Nanobody design against a DUF3368 domain-containing protein

The target is a DUF3368 domain-containing protein from Bacteroidota.

Target sequence: MPDQEKQIEQIDWIKVKAPQDQGMIVQLLEKIGLGEAESIVLAMEEQAKYLIIDEYKGRMIADSYGIKIVGILGVLIQAKQKGAISAAKPHIDQLIEIGFRLDKKLIERVLKGLGEL

Starting nanobody, numbered sequentially along the chain: QVQLQESGGGLVQAGGSLRLSCAASGGKTLLLLMGWFRQAPGKEREFVAASDYIDGSTYYADSVRGRFTISRDNAKNTVYLEMNSLKPEDTAVYYCAASDNNFTPFSRPENVNFWGQGTQVTVSS

Here is the predicted structure of the unmutated complex.
């Protein structure tokens, strides 16, 4: 996973941060993976407007803390529609390359709707 | 500017069925959520149902779950609401609603970007 972490840090619209509340992370590790636990704790520490999280137990726990959640494809669509990125496809390709599991039928639907097929 | 046009409202007896349609036009914005709210006389506008463009997920208010079915035709940019087992309590103006984001289901009117003009549904006893 070092190669995937390194690739993420080189993406200029992503900032990598670590959460500080290790006690809460340890508590959450009883139920979910480290990545989900760290993301939830970081979202609370940063008072994040939204948390991108796809794993079911992690989504339920985030919701229980009142954290608003969103799917990653929706973030990319909104970013394009607001002009923050010019195309979604390159970013979807990057996510797949670093290990995101995205349904091919969903990707095709999104790209067709954005005029990128 | 996105425009939403509802159709299919009317008068129906309790236990009956209606099908509402809402067609979106006039915009380039991809509508990530489309759905329905309703407003009975003297009440606040309340969420009824929504459909997510990306994965086809559907969401329902508890009061309509099992009786109403939302569906969406992405090619026609149209959302439908099949309303079965109608009760007098379902009497309301039904508004088509759409959003250019797919944050948590729009259960709150303030998360709606575009509204239709509304169509009256009246359920008689």

All structures and binding effects here are computed, and however plausible they seem, none has been measured.

The first candidate is p.Tyr53Lys, in the nanobody's CDR2. The starting design has no reliable placement on the target, so Tyr53 has no known partners. The change ranks lower. Trading the ring for a flexible, charged chain leaves the placement uncertain, and there are no contacts to explain the drop.

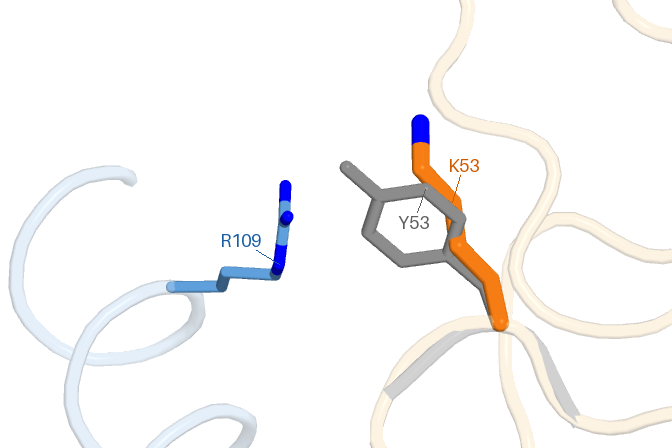
The p.Tyr53Lys change near target Arg109, with the old binder laid onto the new pose; in close-ups the old side chain is gray, the new one orange and target residues blue. Dashes in these pictures mark polar contacts in a single prediction; a bond that most other predictions lack is treated as absent in the text.

Next, p.Leu32Phe/p.Tyr53Val/p.Asn102Asp alters all three CDRs of the starting design, again at residues without assignable contacts. The modelled interaction gets weaker. The nanobody still does not settle, and the loss cannot be pinned on any one change.

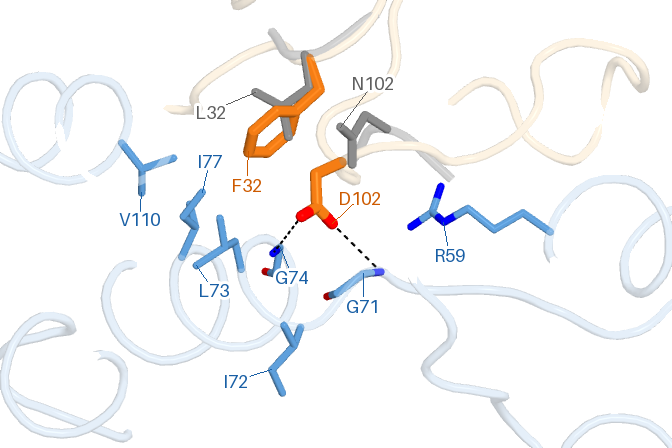
The p.Asn102Asp and p.Leu32Phe changes with target Arg59, Gly71, Gly74 and Ile77, the old binder laid onto the new pose.

With p.Asp52Phe, a CDR2 carboxylate with no established partner becomes an aromatic ring. This is predicted to boost binding, and the candidate becomes the current lead. A credible complex now emerges, with Phe52 against target Tyr56 and Arg59. A flat ring suits both a tyrosine and an arginine side chain, and it probably avoids the cost of burying a charge.

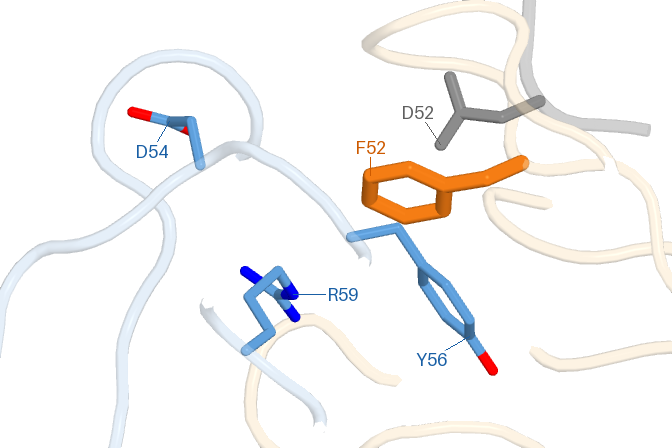
The p.Asp52Phe change with target Asp54, Tyr56 and Arg59.

In this lead, nanobody Tyr53 rests on target Ile77, and p.Tyr53Leu makes it aliphatic. The candidate ranks far lower and loses its defined placement. Leucine is a reasonable partner for isoleucine, so hydrophobicity alone seems insufficient; the tyrosine's reach or shape may be what counts.

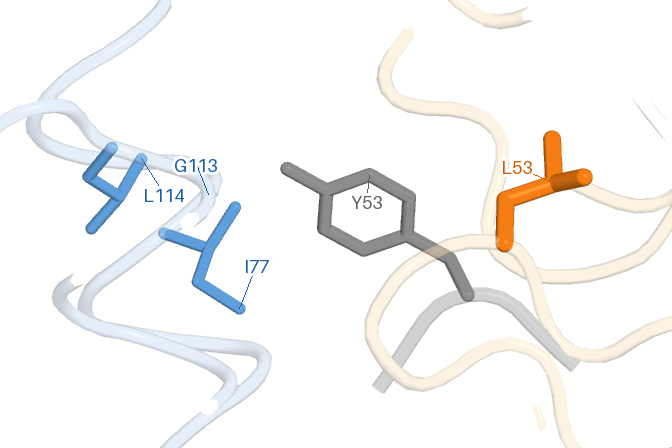
The p.Tyr53Leu change with target Ile77, Gly113 and Leu114, the variant laid onto the earlier design's pose.

The change p.Asn102Tyr enlarges a CDR3 residue that lies against target Gly71 and Gly74, hydrogen bonds to the Gly71 backbone, and uses its own backbone to bond with target Arg59. Binding is predicted to diminish, and the model no longer docks convincingly. Glycines let a small amide approach the main chain closely, and a tyrosine is probably too bulky to do the same.

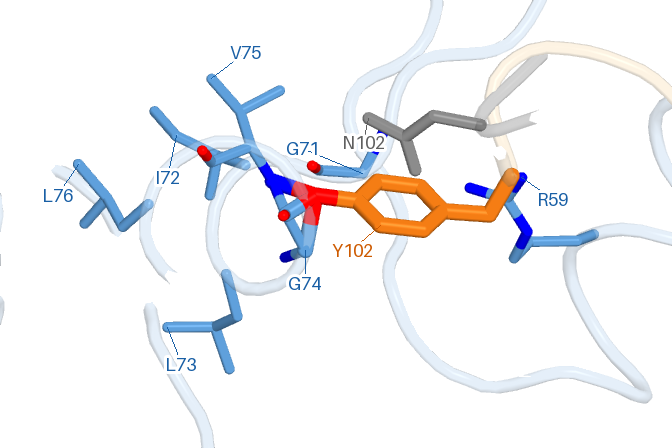
The p.Asn102Tyr change with target Arg59 and the stretch from Gly71 to Leu76.

Nanobody Asp55, in CDR2, touches target Glu55 and hydrogen bonds to the backbone of target Tyr56. Removing its charge with p.Asp55Asn makes the modelled interaction much weaker. No dependable complex remains. One might expect a neutral residue to do better beside a glutamate, but the carboxylate is the stronger acceptor for a backbone NH, which may matter more.

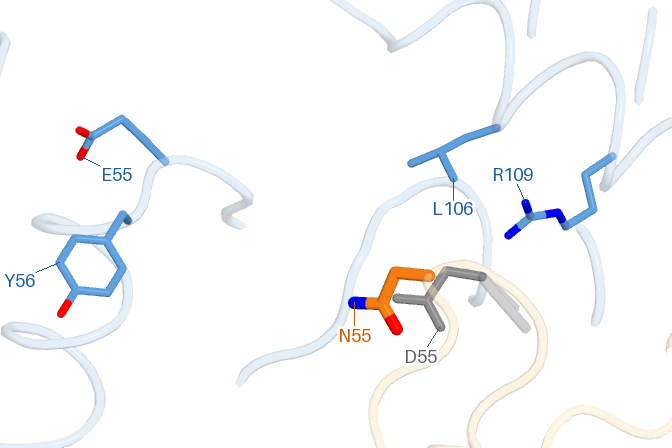
The p.Asp55Asn change with target Glu55, Tyr56, Leu106 and Arg109.

In p.Phe52Leu, the ring lying on target Tyr56 and Arg59 gives way to a branched side chain. This ranks lower, and the placement becomes uncertain again. Since neither aspartate nor leucine supports a clear complex, the benefit of Phe52 likely comes from its broad aromatic face and not merely from removing a charge.

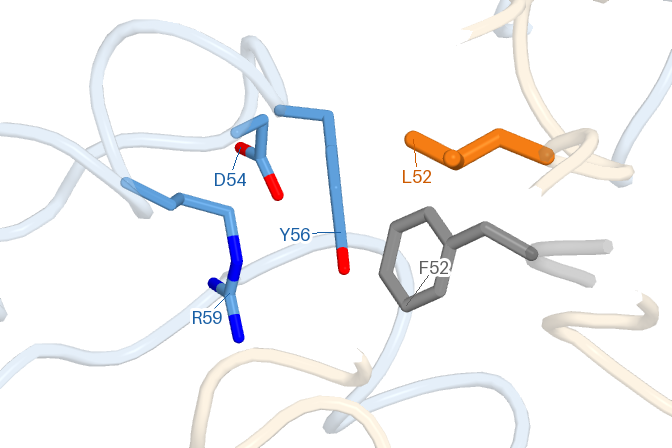
The p.Phe52Leu change with target Asp54, Tyr56 and Arg59.

Over in CDR1, p.Leu33Glu puts a charge on a residue that also contacts target Tyr56. The modelled interaction gets stronger, and this is the new lead. Glu33 still leans on the tyrosine, so the contacts do not explain the gain, although a glutamate could offer its methylenes to the ring and its tip to the hydroxyl.

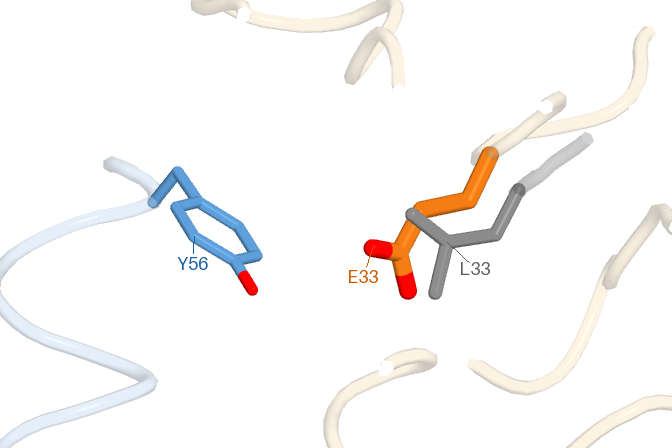
The p.Leu33Glu change beside target Tyr56.

Nanobody Thr29, also in CDR1, only grazes target Gln81. With p.Thr29His, the ranking is essentially unchanged, and the lead keeps its threonine. Histidine makes the same glancing contact, as one would expect at the rim of an interface.

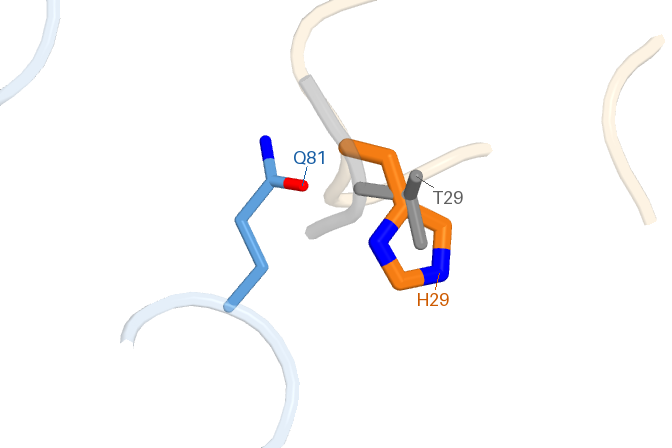
The p.Thr29His change beside target Gln81.

Its neighbour Leu30 sits against target Ile77 and Gln81, with a backbone hydrogen bond to the latter. The candidate p.Leu30Phe ranks higher and takes over as the lead. Phe30 keeps both packing partners, although the hydrogen bond disappears and nanobody Asp55 comes close to the like charge of target Glu55. The ring may cover this helix surface better, but the contacts give no clear reason for the gain.

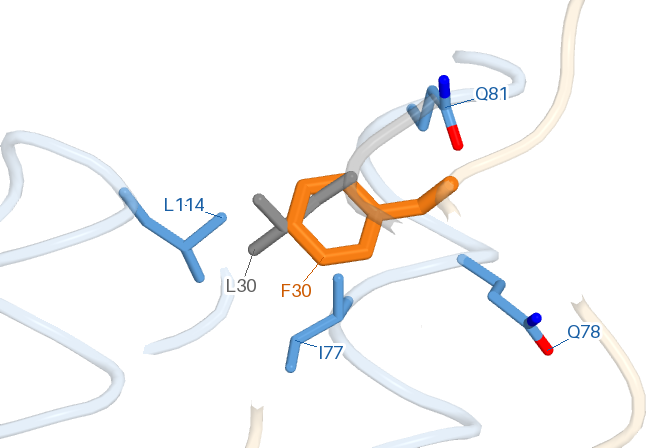
The p.Leu30Phe change with target Ile77, Gln78, Gln81 and Leu114.

Three changes come together in p.Phe30Ile/p.Tyr59Ile/p.Thr104Arg. Beforehand, Phe30 covers target Ile77 and Gln81, Tyr59 in CDR2 meets target Tyr56, and Thr104 in CDR3 brushes target Arg59 and Ile69. The combination is predicted to boost binding, and all three are carried forward. Ile30 keeps the same partners, Ile59 reaches target Lys57 and Met60 as well as Tyr56, and Arg104 remains peripheral, adding a faint contact with target Asp63. Nanobody Ala50 and Ile54 also gain packing against target Tyr56 and Ile77, respectively. A snugger fit of CDR2 is a plausible explanation, but no single change can take the credit.

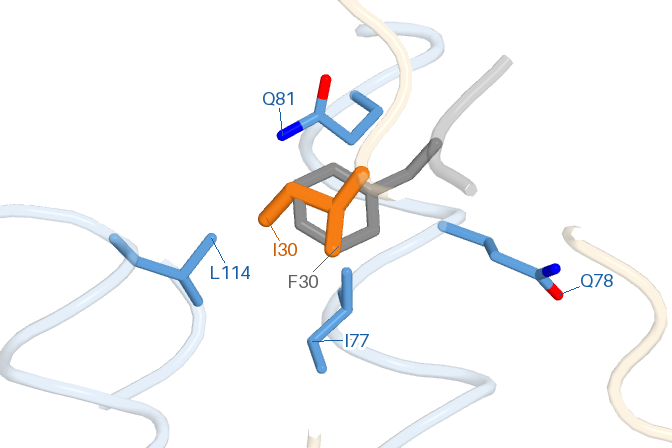
The p.Phe30Ile change with target Ile77, Gln78, Gln81 and Leu114.

Nanobody Ile54 now nestles among target Leu73, Ile77 and Leu106, while its backbone hydrogen bonds to target Arg109. Swapping it for its isomer, p.Ile54Leu, is predicted to diminish binding sharply. Leu54 retains Ile77 and the hydrogen bond, but leaves Leu73 and Leu106 and meets the polar target Asp54. This hydrophobic patch appears sensitive to where the side chain branches.

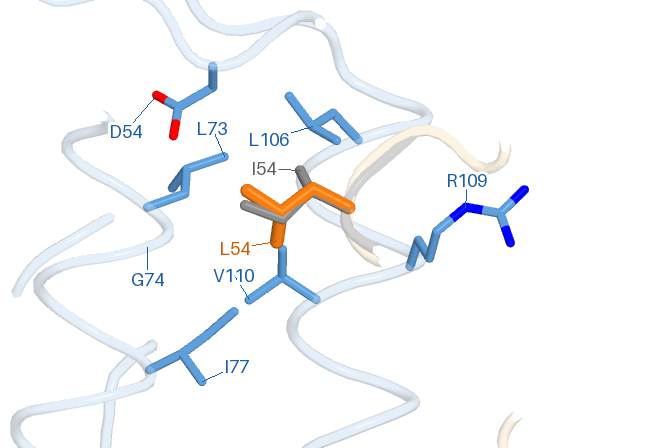
The p.Ile54Leu change with target Asp54, Leu73, Ile77, Leu106 and Arg109.

The candidate p.Asn102Lys returns to the CDR3 asparagine that lies on target Gly71 and Gly74 and bonds to the Gly71 backbone and to Arg59. The modelled interaction gets much weaker. Lys102 keeps the bond to Arg59 and bonds backbone to backbone with Gly71, but its side chain leaves the glycines for target Val75 and Gln78, hydrogen bonding to the latter. Nanobody Leu32 gains contact with target Gly74, while Pro105 loses target Ile69. As with tyrosine, a larger residue seems unable to reproduce the asparagine's close fit, and the new contacts do not compensate.

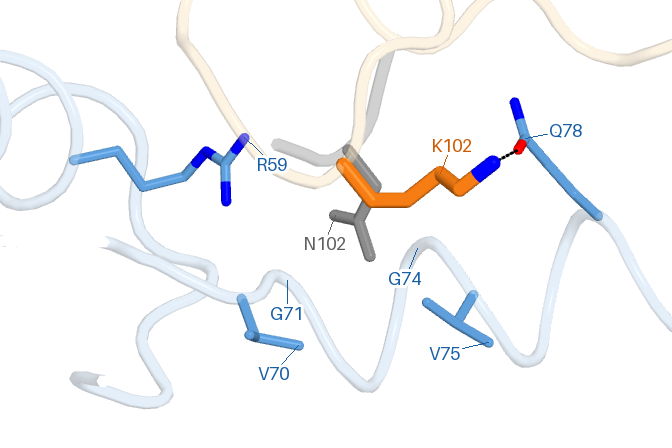
The p.Asn102Lys change with target Arg59, Gly71, Gly74, Val75 and Gln78.

Further along CDR3, p.Ser107Val alters a residue resting on target Met60. Predicted binding holds about steady, and the serine stays. Valine touches the same methionine, so extra hydrophobicity apparently buys little here.

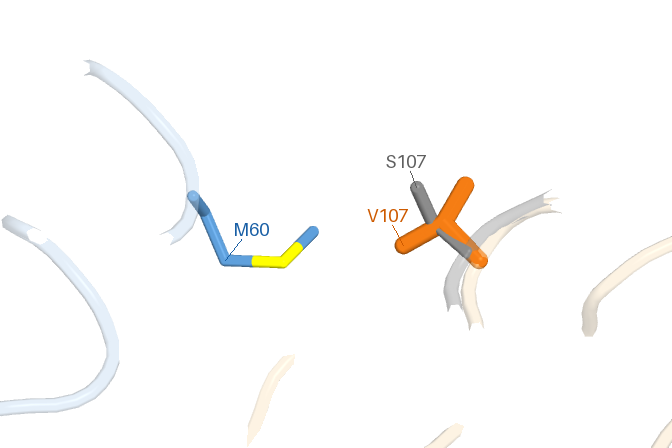
The p.Ser107Val change beside target Met60.

In the current lead, Glu33 both packs against target Tyr56 and hydrogen bonds to it. Shortening it by one methylene, p.Glu33Asp, ranks far lower. The nanobody loses its well-defined position. Negative charge alone is evidently not enough, and glutamate probably does better than both aspartate and leucine because it combines reach with a hydrogen-bond acceptor.

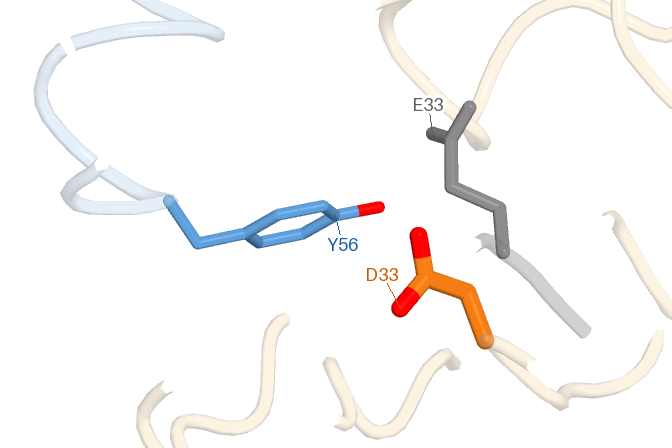
The p.Glu33Asp change beside target Tyr56.

The change p.Ser57Asp adds a carboxylate at a CDR2 position that scarcely contacts target Tyr56. The modelled interaction is about as strong as before, so the lead stands. Asp57 packs against target Tyr56 and Lys57 and forms a salt bridge with the lysine, while nanobody Ser107 trades its contact with target Met60 for a hydrogen bond to Asp63. If the salt bridge is exposed, it may only just repay the water it displaces.

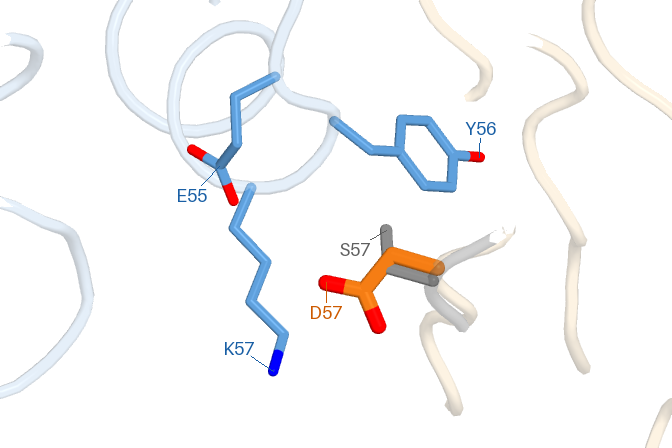
The p.Ser57Asp change with target Glu55, Tyr56 and Lys57.

With p.Asp55Leu, the nanobody residue that hydrogen bonds to the backbone of target Tyr56 becomes nonpolar. Predicted binding is greatly diminished, and no reliable complex is found. Leucine cannot accept that bond with its side chain, and together with the asparagine result this suggests the site needs the carboxylate itself.

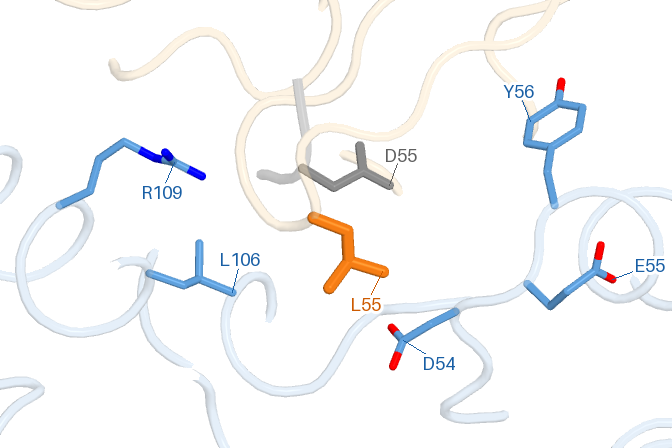
The p.Asp55Leu change with target Asp54, Glu55, Tyr56, Leu106 and Arg109.

The best design overall is therefore the lead carrying p.Leu30Ile/p.Leu33Glu/p.Asp52Phe/p.Tyr59Ile/p.Thr104Arg. It ranks far higher than the start, although its modelled interface is only moderately certain.

Final nanobody: QVQLQESGGGLVQAGGSLRLSCAASGGKTILLEMGWFRQAPGKEREFVAASFYIDGSTIYADSVRGRFTISRDNAKNTVYLEMNSLKPEDTAVYYCAASDNNFRPFSRPENVNFWGQGTQVTVSS

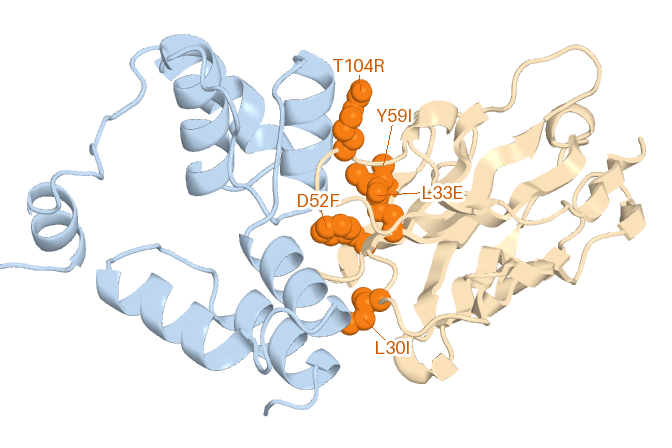
The whole final complex, with the target pale blue, the binder pale orange and the side chains that differ from the start as orange spheres.

The predictions favor a binder that surrounds target Tyr56, with an aromatic ring at nanobody position 52, a glutamate's reach at 33 and an aspartate at 55 to bond with the backbone. Ala50 and Ile59 add packing there, though their individual contributions are untested. The target's hydrophobic patch around Ile77 is best served by Tyr53 and Ile54, whose backbones also engage target Arg109, and by a nonpolar residue at 30. In CDR3, the compact amide of Asn102 is preferred against target Gly71 and Gly74, with Phe103, Pro105 and Arg108 extending the modelled interface to target Val70, Met60, Ile69 and Asp63.

Nanobody positions 29, 57 and 107 tolerate the changes tried but gain nothing from them. The predictions argue against long or bulky residues at 102, giving up the rings at 52 and 53, neutralizing 55, shortening 33 or shifting the branch at 54. At these central positions, even a conservative change can carry a large predicted cost.